Residue replacements in a nanobody designed against a YCII-related domain

The starting design was a 115-residue nanobody (VHH), modelled with all three CDR loops against a YCII-related domain-containing protein from Actinomycetes. All structures and effects on binding were computed rather than measured, and may be mistaken.

Target sequence: MNHYLLIYGRREGRLLAQEEFRDGRAALRGRFAAEARYADDPDVEVVVLGSRSLEGLKKTHARYFASVQDIAASALR

Starting design: QLQLVESGGGLVQAGGSMRLSCAASRNIISYEMGWHRQAPGKQRELVAKILFGKTNYADSVKGRFTISRDNTKNTVYLQMNSLKVEDTAVYYCAAYLVSETEAYWGQGTQVTVSS

Predicted starting complex, target first:
């Protein structure tokens, strides 16, 4: 089970950042940090989602992955 | 550890242009990158920031400054046009990993705009 922190731009209609965590507690701390950082920007959506794989997550949460470019897939932690 | 090195500062006449560069020691694709500046006797202020293709600017520089990034070079740029004496400051590159609260900072580059 992996945890994906997604930063989505509503005006841009695309993913702005993505990080993968193996530890769900680390993912939740990351969510809190990102939420605080973007608290004053109503355009920015911050979510943490669990999935066995990124490909599975893309199937179940396709709205975050409408762009053909997956910017955060290359920034694994 | 992410290291940031600014370059491109110097002396420029009012109305002129200058481009700052910030070279990162590793991949910055998941970082929000930004430029801040600090004039003598003033607090450091945000000038511009970029996360992926989403940009934000301070009101004082909108229409004159452009932030951009080249992820293949791990480099962020600040193009500064129509420079004013009020733009004189030390300019700092900053990087925030979106999941962290602390920033990485460069050492800064001086920009001096003469009338």

Numbering is sequential along each chain and follows no antibody scheme. The binder's CDR2 lay over target Leu16 and reached the acidic loop residues Glu12, Asp41 and Asp43. CDR3 spanned the target's strands, at Ile7 and Glu19, and its helix, from Gly30 to Arg37. CDR1 touched target Tyr38 and Ile71. Each round replaced residues in the best binder so far, called the reference, and was compared with it.

1. Leu51, which rested against target Leu16 and Tyr38, was changed to Trp. The variant was predicted to bind far more weakly than the start. It could not be placed reliably on the target, perhaps because the indole was too bulky for the space between strand and helix.

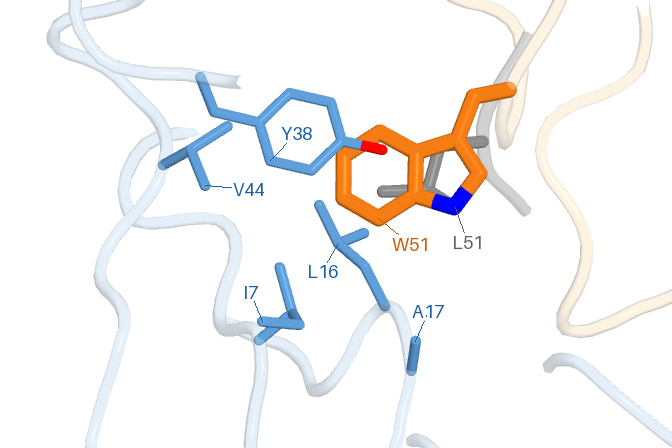
Leu51 to Trp, with the old side chain gray, the new one orange, and target residues including Leu16 and Tyr38 blue. Only one of the repeated predictions is pictured each time, with dashes for its possible hydrogen bonds; the discussion ignores those that don't recur across predictions.

2. The replacements were Lys54 to Arg and Leu97 to Ser. Lys54 had formed salt bridges with target Glu12, Asp41 and Asp43, while Leu97 lay against target Glu19. The pair underperformed in silico. No dependable binding geometry emerged, and the two effects could not be separated.

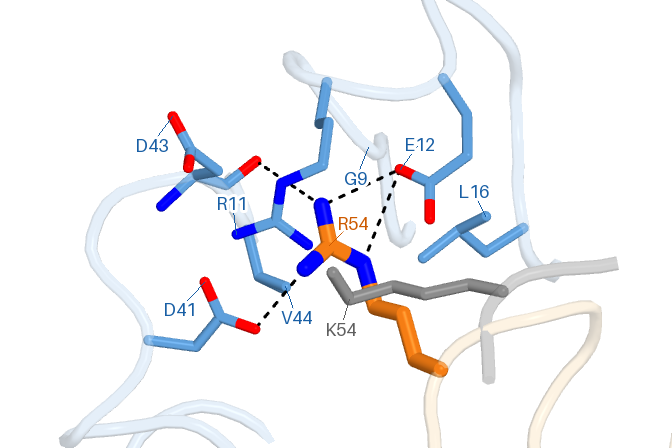
Lys54 to Arg, near target Glu12, Asp41 and Asp43.

3. Phe52, in contact with target Arg14, Leu16 and Ile71, was changed to Gly. This design was expected to be a stronger binder and became the reference. Gly52 made a backbone-to-backbone hydrogen bond with target Leu16, so removing the ring probably let the CDR2 main chain approach that strand.

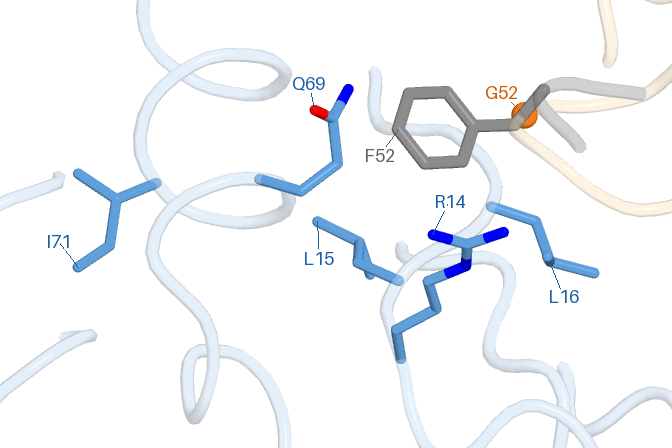
Phe52 to Gly, beside target Arg14, Leu16 and Ile71.

4. Leu51 to Tyr was combined with Gly53 to Ser. The leucine had touched target Leu16 and Tyr38, whereas the glycine only grazed Leu16. The result was far inferior by the score, and its placement was uncertain. Another large ring at position 51 was a plausible cause, although serine might also have restricted the loop.

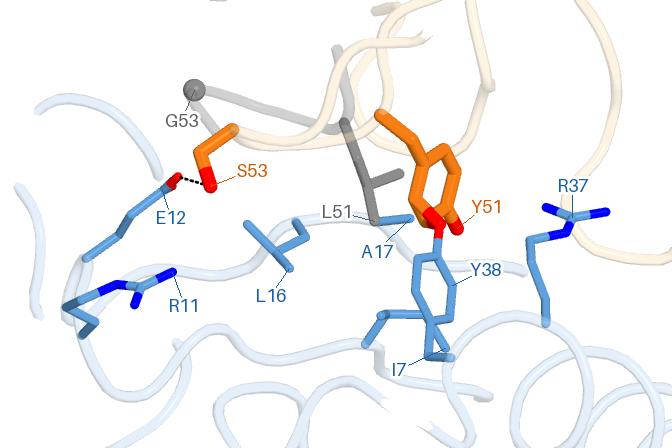
Leu51 to Tyr and Gly53 to Ser, with target Glu12, Leu16 and Tyr38.

5. Glu32, lying against target Tyr38, was changed to Arg, and Val98, touching target Ile7 and Ala17, to Tyr. Much weaker binding was predicted. With no trustworthy complex to inspect, repulsion from target Arg37 and crowding by the new ring both remained possible explanations.

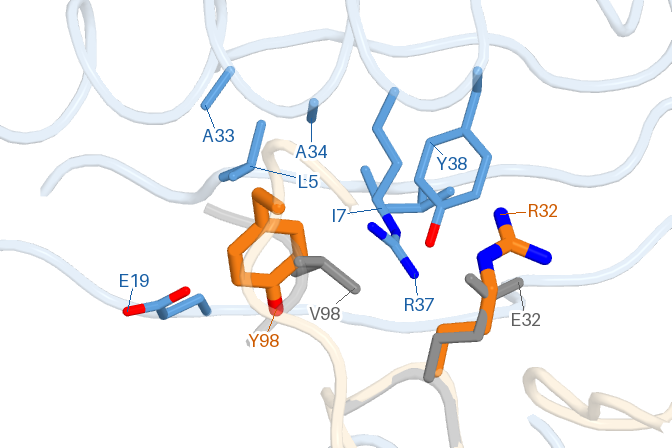
Val98 to Tyr and Glu32 to Arg, overlaid on the earlier design's pose near target Ile7, Arg37 and Tyr38.

6. This round paired Ser30 to Asn with Tyr96 to Arg. The serine had hydrogen-bonded to the backbone of target Gln18, and the tyrosine had leaned on target Arg37. The variant outperformed the reference in silico, and both replacements were kept. Asn30 retained the hydrogen bond and added packing with target Ala17 and Gln18, while Arg96 stayed against target Arg37 despite their like charges. Binder Glu32 now hydrogen-bonded to target Tyr38, and the backbone of binder Val98 to target Glu19. These adjustments may have seated the loops better, but neither replacement could be credited alone.

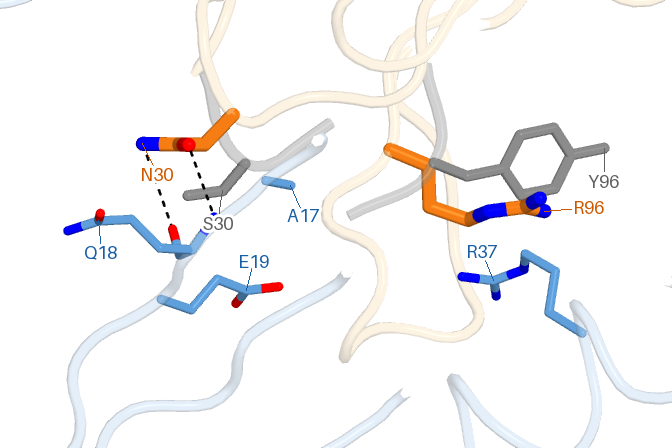
Ser30 to Asn and Tyr96 to Arg, with target Ala17, Gln18 and Arg37.

7. Lys54 to Tyr accompanied Val98 to Met. The lysine had paired with the target's acidic cluster, and the valine had touched target Ile7 and Tyr38. Predicted binding was essentially unchanged, so the reference stood. Tyr54 hydrogen-bonded to target Asp41, Met98 contacted target Ile7, Ala34, Arg37 and Tyr38, and binder Glu32 gained a salt bridge to target Arg37. These contacts may have offset the lost lysine salt bridges.

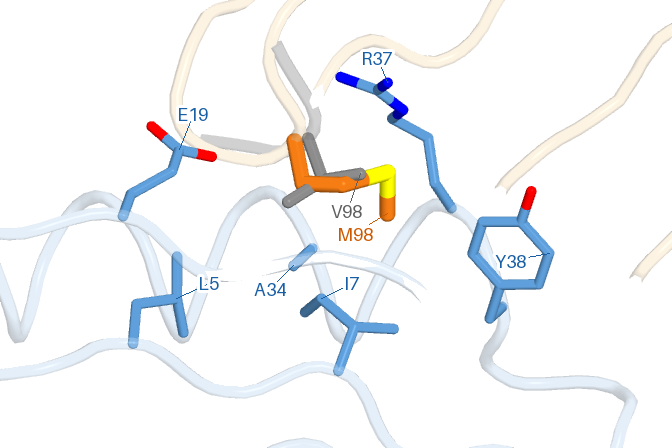
Val98 to Met, among target Ile7, Ala34, Arg37 and Tyr38.

8. Lys54, at the acidic cluster, was changed to Arg, and Arg96, alongside target Arg37, to Ala. The variant was level with the reference by the score and was not kept. Arg54 preserved salt bridges to target Glu12 and Asp41. Ala96 scarcely reached target Arg37, which paired with binder Glu32, suggesting that a long side chain at position 96 was dispensable.

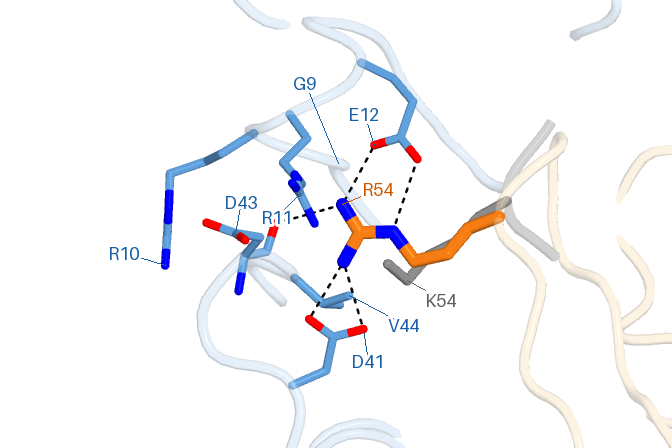
Lys54 to Arg, facing target Glu12, Asp41, Asp43 and Val44.

9. Val98 was changed to Phe. It had touched target Ile7 and Tyr38, with backbone hydrogen bonds to target Glu19 and Arg37. The design was expected to be a weaker binder. The ring spread across target Leu5, Ile7 and Ala17 through Glu19, but binder positions 98 and 99 both lost their backbone bonds to Glu19. The added bulk probably displaced the CDR3 main chain.

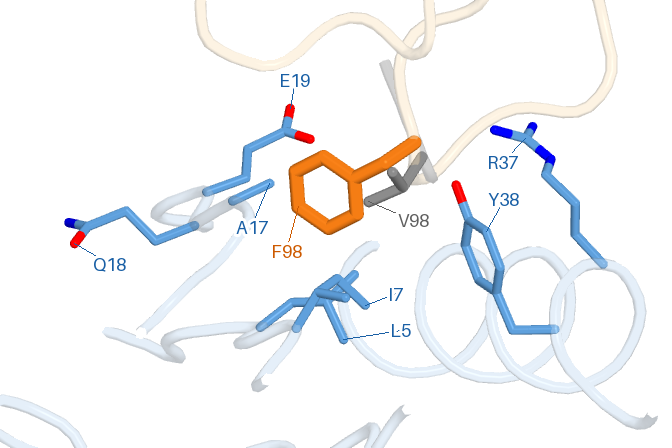
Val98 to Phe, with target Leu5, Ile7 and Glu19.

10. The replacements were Ile29 to Glu and Thr101 to Val, at positions that only brushed target Leu16 and Arg37, respectively. The variant performed about as well in silico, and the reference was retained. Both new side chains remained peripheral, which likely explained the tolerance.

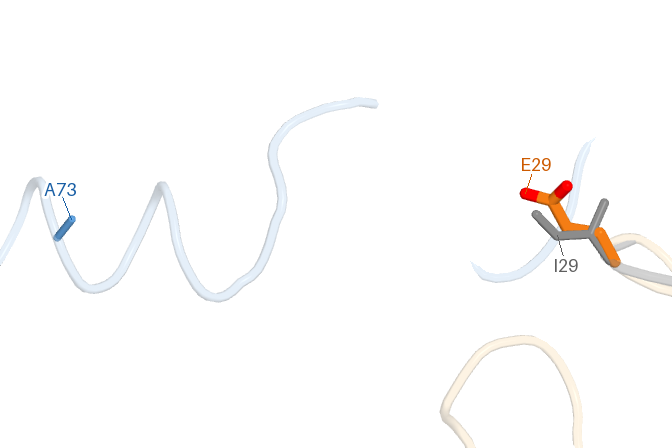
Ile29 to Glu, shown with target Ala73.

11. Glu32, hydrogen-bonded to target Tyr38, was changed to Arg on its own. The variant was predicted to bind far more weakly, and no convincing complex was obtained. Reversing the charge near target Arg37 was a likely cause. This replacement could therefore have accounted for round 5, leaving the effect of Tyr98 in the binder unresolved.

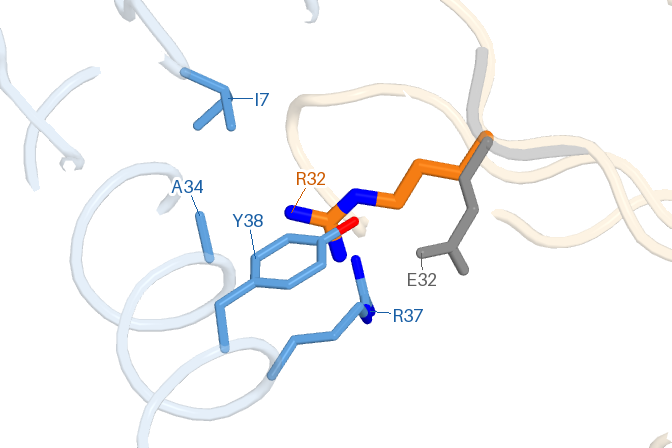
Glu32 to Arg, superimposed on the earlier design's pose beside target Arg37 and Tyr38.

12. Asn30, which touched target Ala17 and Gln18, was changed to Glu. The variant was expected to be a comparable binder and was not carried forward. Glu30 still hydrogen-bonded to the backbone of target Gln18, as Ser and Asn had, suggesting that several polar side chains could serve here.

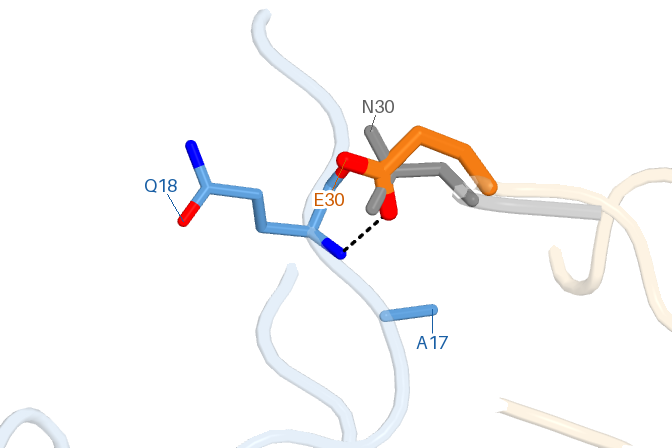
Asn30 to Glu, next to target Ala17 and Gln18.

13. Leu51, nestled among target Leu16, Ala17 and Tyr38, was changed to Phe. This design was inferior by the score. The ring kept those neighbours and reached target Ile7, but binder Val98 lost its backbone bond to target Glu19, and binder Asn30 its packing with target Gln18. Accommodating a ring apparently disturbed the other loops.

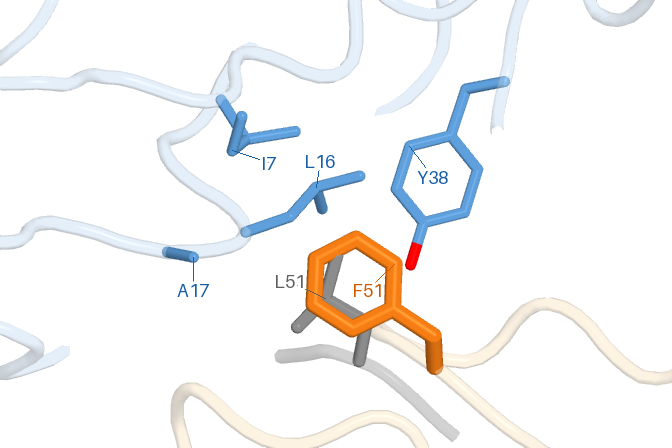
Leu51 to Phe, among target Ile7, Leu16, Ala17 and Tyr38.

14. Lys54 to His was combined with Ser99 to Arg. The lysine had engaged the acidic cluster, while the serine had hydrogen-bonded to target Glu19 and touched target Gly30. The pair underperformed in silico. His54 hydrogen-bonded to target Glu12 and Asp41, and Arg99 formed a salt bridge with target Glu19 but lost the backbone bond. Binder Asn30 also lost its hold on target Ala17 and Gln18. New contacts with the helix apparently did not repay these losses along the strand.

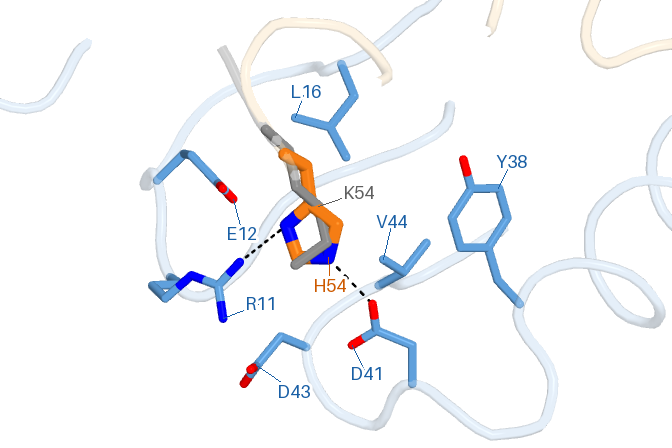
Lys54 to His, near target Glu12, Leu16 and Asp41.

15. Val98, seated against target Ile7 and Tyr38, was changed to Asp. A much weaker binder was expected, and its position on the target was unresolved. Burying a carboxylate on this largely nonpolar patch would probably carry a heavy desolvation cost.

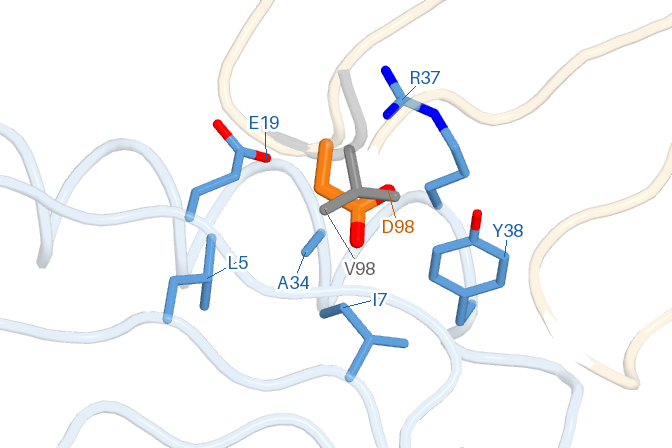
Val98 to Asp, overlaid on the earlier design's pose with target Ile7, Glu19 and Tyr38.

16. Leu51, touching target Leu16, Ala17 and Tyr38, was changed to Val, and Ser99, between target Glu19 and Gly30, to Lys. The variant was far inferior by the score and gave no reliable arrangement. Valine may have been too short, or lysine too long, but neither was tested alone.

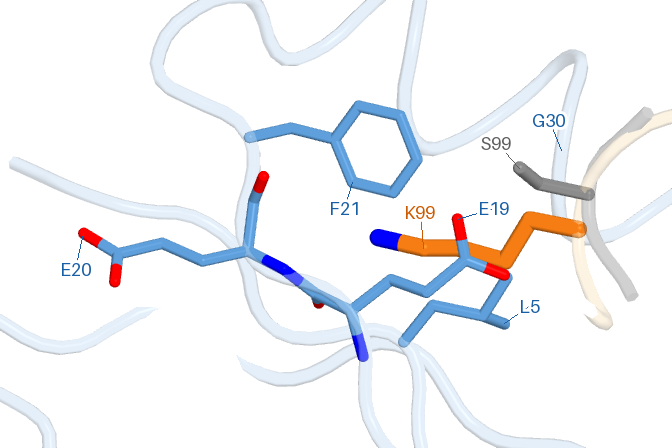
Ser99 to Lys, superimposed on the earlier design's pose near target Glu19, Phe21 and Gly30.

17. Glu32, bonded to target Tyr38, was changed to Asp, and Arg96, beside target Arg37, back to Tyr. The variant was predicted to bind about as tightly, leaving the reference in place. Asp32 kept the hydrogen bond, and Tyr96 rested on target Arg37. This hinted that Asn30 mattered more in round 6, although the accompanying replacement prevented a firm conclusion.

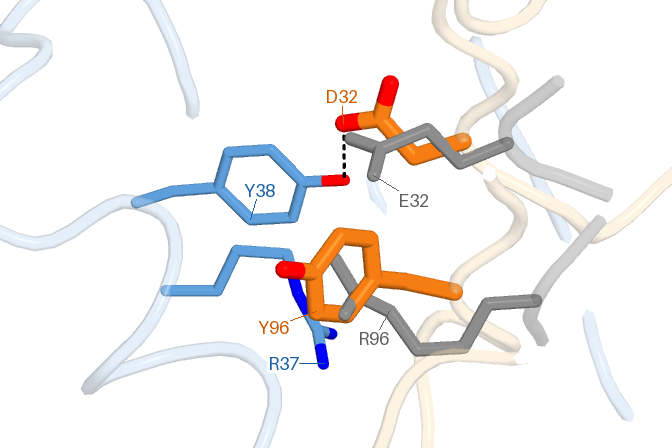
Glu32 to Asp and Arg96 to Tyr, with target Arg37 and Tyr38.

18. Lys54, salt-bridged to target Glu12, Asp41 and Asp43, was changed to Asn. The variant was predicted to bind more tightly and became the reference. Asn54 hydrogen-bonded to both aspartates and still touched target Leu16, while binder Leu51 took over the contact with target Ile7 from binder Val98. A compact amide may have satisfied these acidic groups at a lower cost in desolvation and flexibility than lysine.

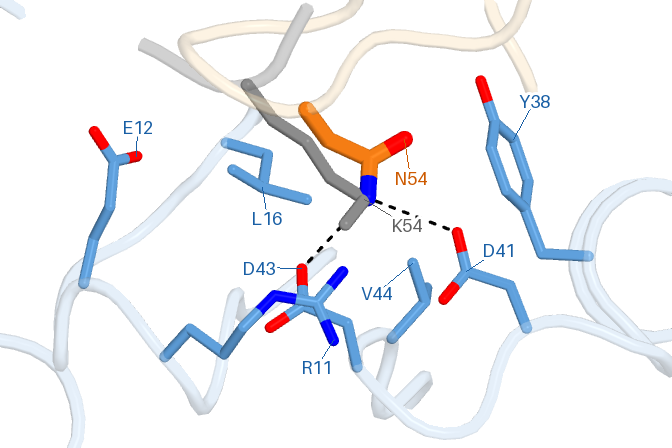
Lys54 to Asn, beside target Leu16, Asp41 and Asp43.

The best design was that of round 18, carrying Ser30 to Asn, Phe52 to Gly, Lys54 to Asn and Tyr96 to Arg. It far outperformed the start in silico, and its interface was modelled with confidence.

Final design: QLQLVESGGGLVQAGGSMRLSCAASRNIINYEMGWHRQAPGKQRELVAKILGGNTNYADSVKGRFTISRDNTKNTVYLQMNSLKVEDTAVYYCAARLVSETEAYWGQGTQVTVSS

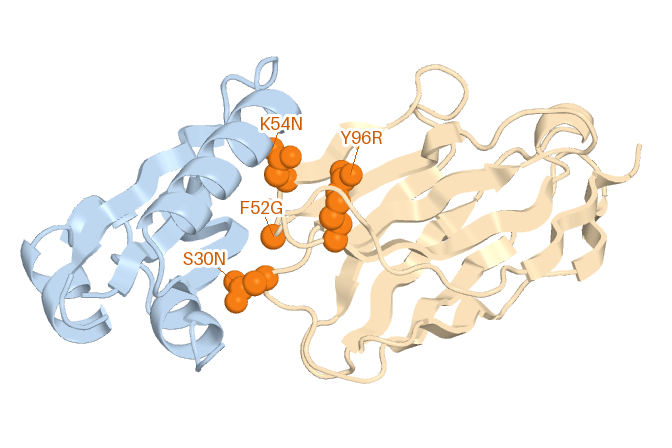
The whole final complex, with the target pale blue, the binder pale orange, and side chains differing from the start as orange spheres.

Overall, the predictions favored moderately sized aliphatic side chains on the target's nonpolar patch. Binder Leu51 covered target Ile7, Leu16, Ala17 and Tyr38, and binder Val98 met target Ala34 and Tyr38. Close main-chain approach also appeared valuable, with Gly preferred over Phe at binder position 52, and binder Val98, Ser99 and Glu100 making backbone hydrogen bonds to target Glu19 or Arg37. Around this core, the favored binder had Asn at 54 for target Asp41 and Asp43, an acidic residue at 32 for target Tyr38, and a polar residue such as Asn or Glu at 30 for the backbone of target Gln18. Binder positions 29, 96 and 101 appeared tolerant.

The predictions argued against aromatic rings at binder position 51, Phe or Asp at 98, and Arg at 32. Long basic residues at 99, Val at 51 and Ser at 97 were also suspect, though seen only in paired replacements. Extra side-chain contacts were not favored when they came with a looser fit of both CDR1 and CDR3 along the target's strand.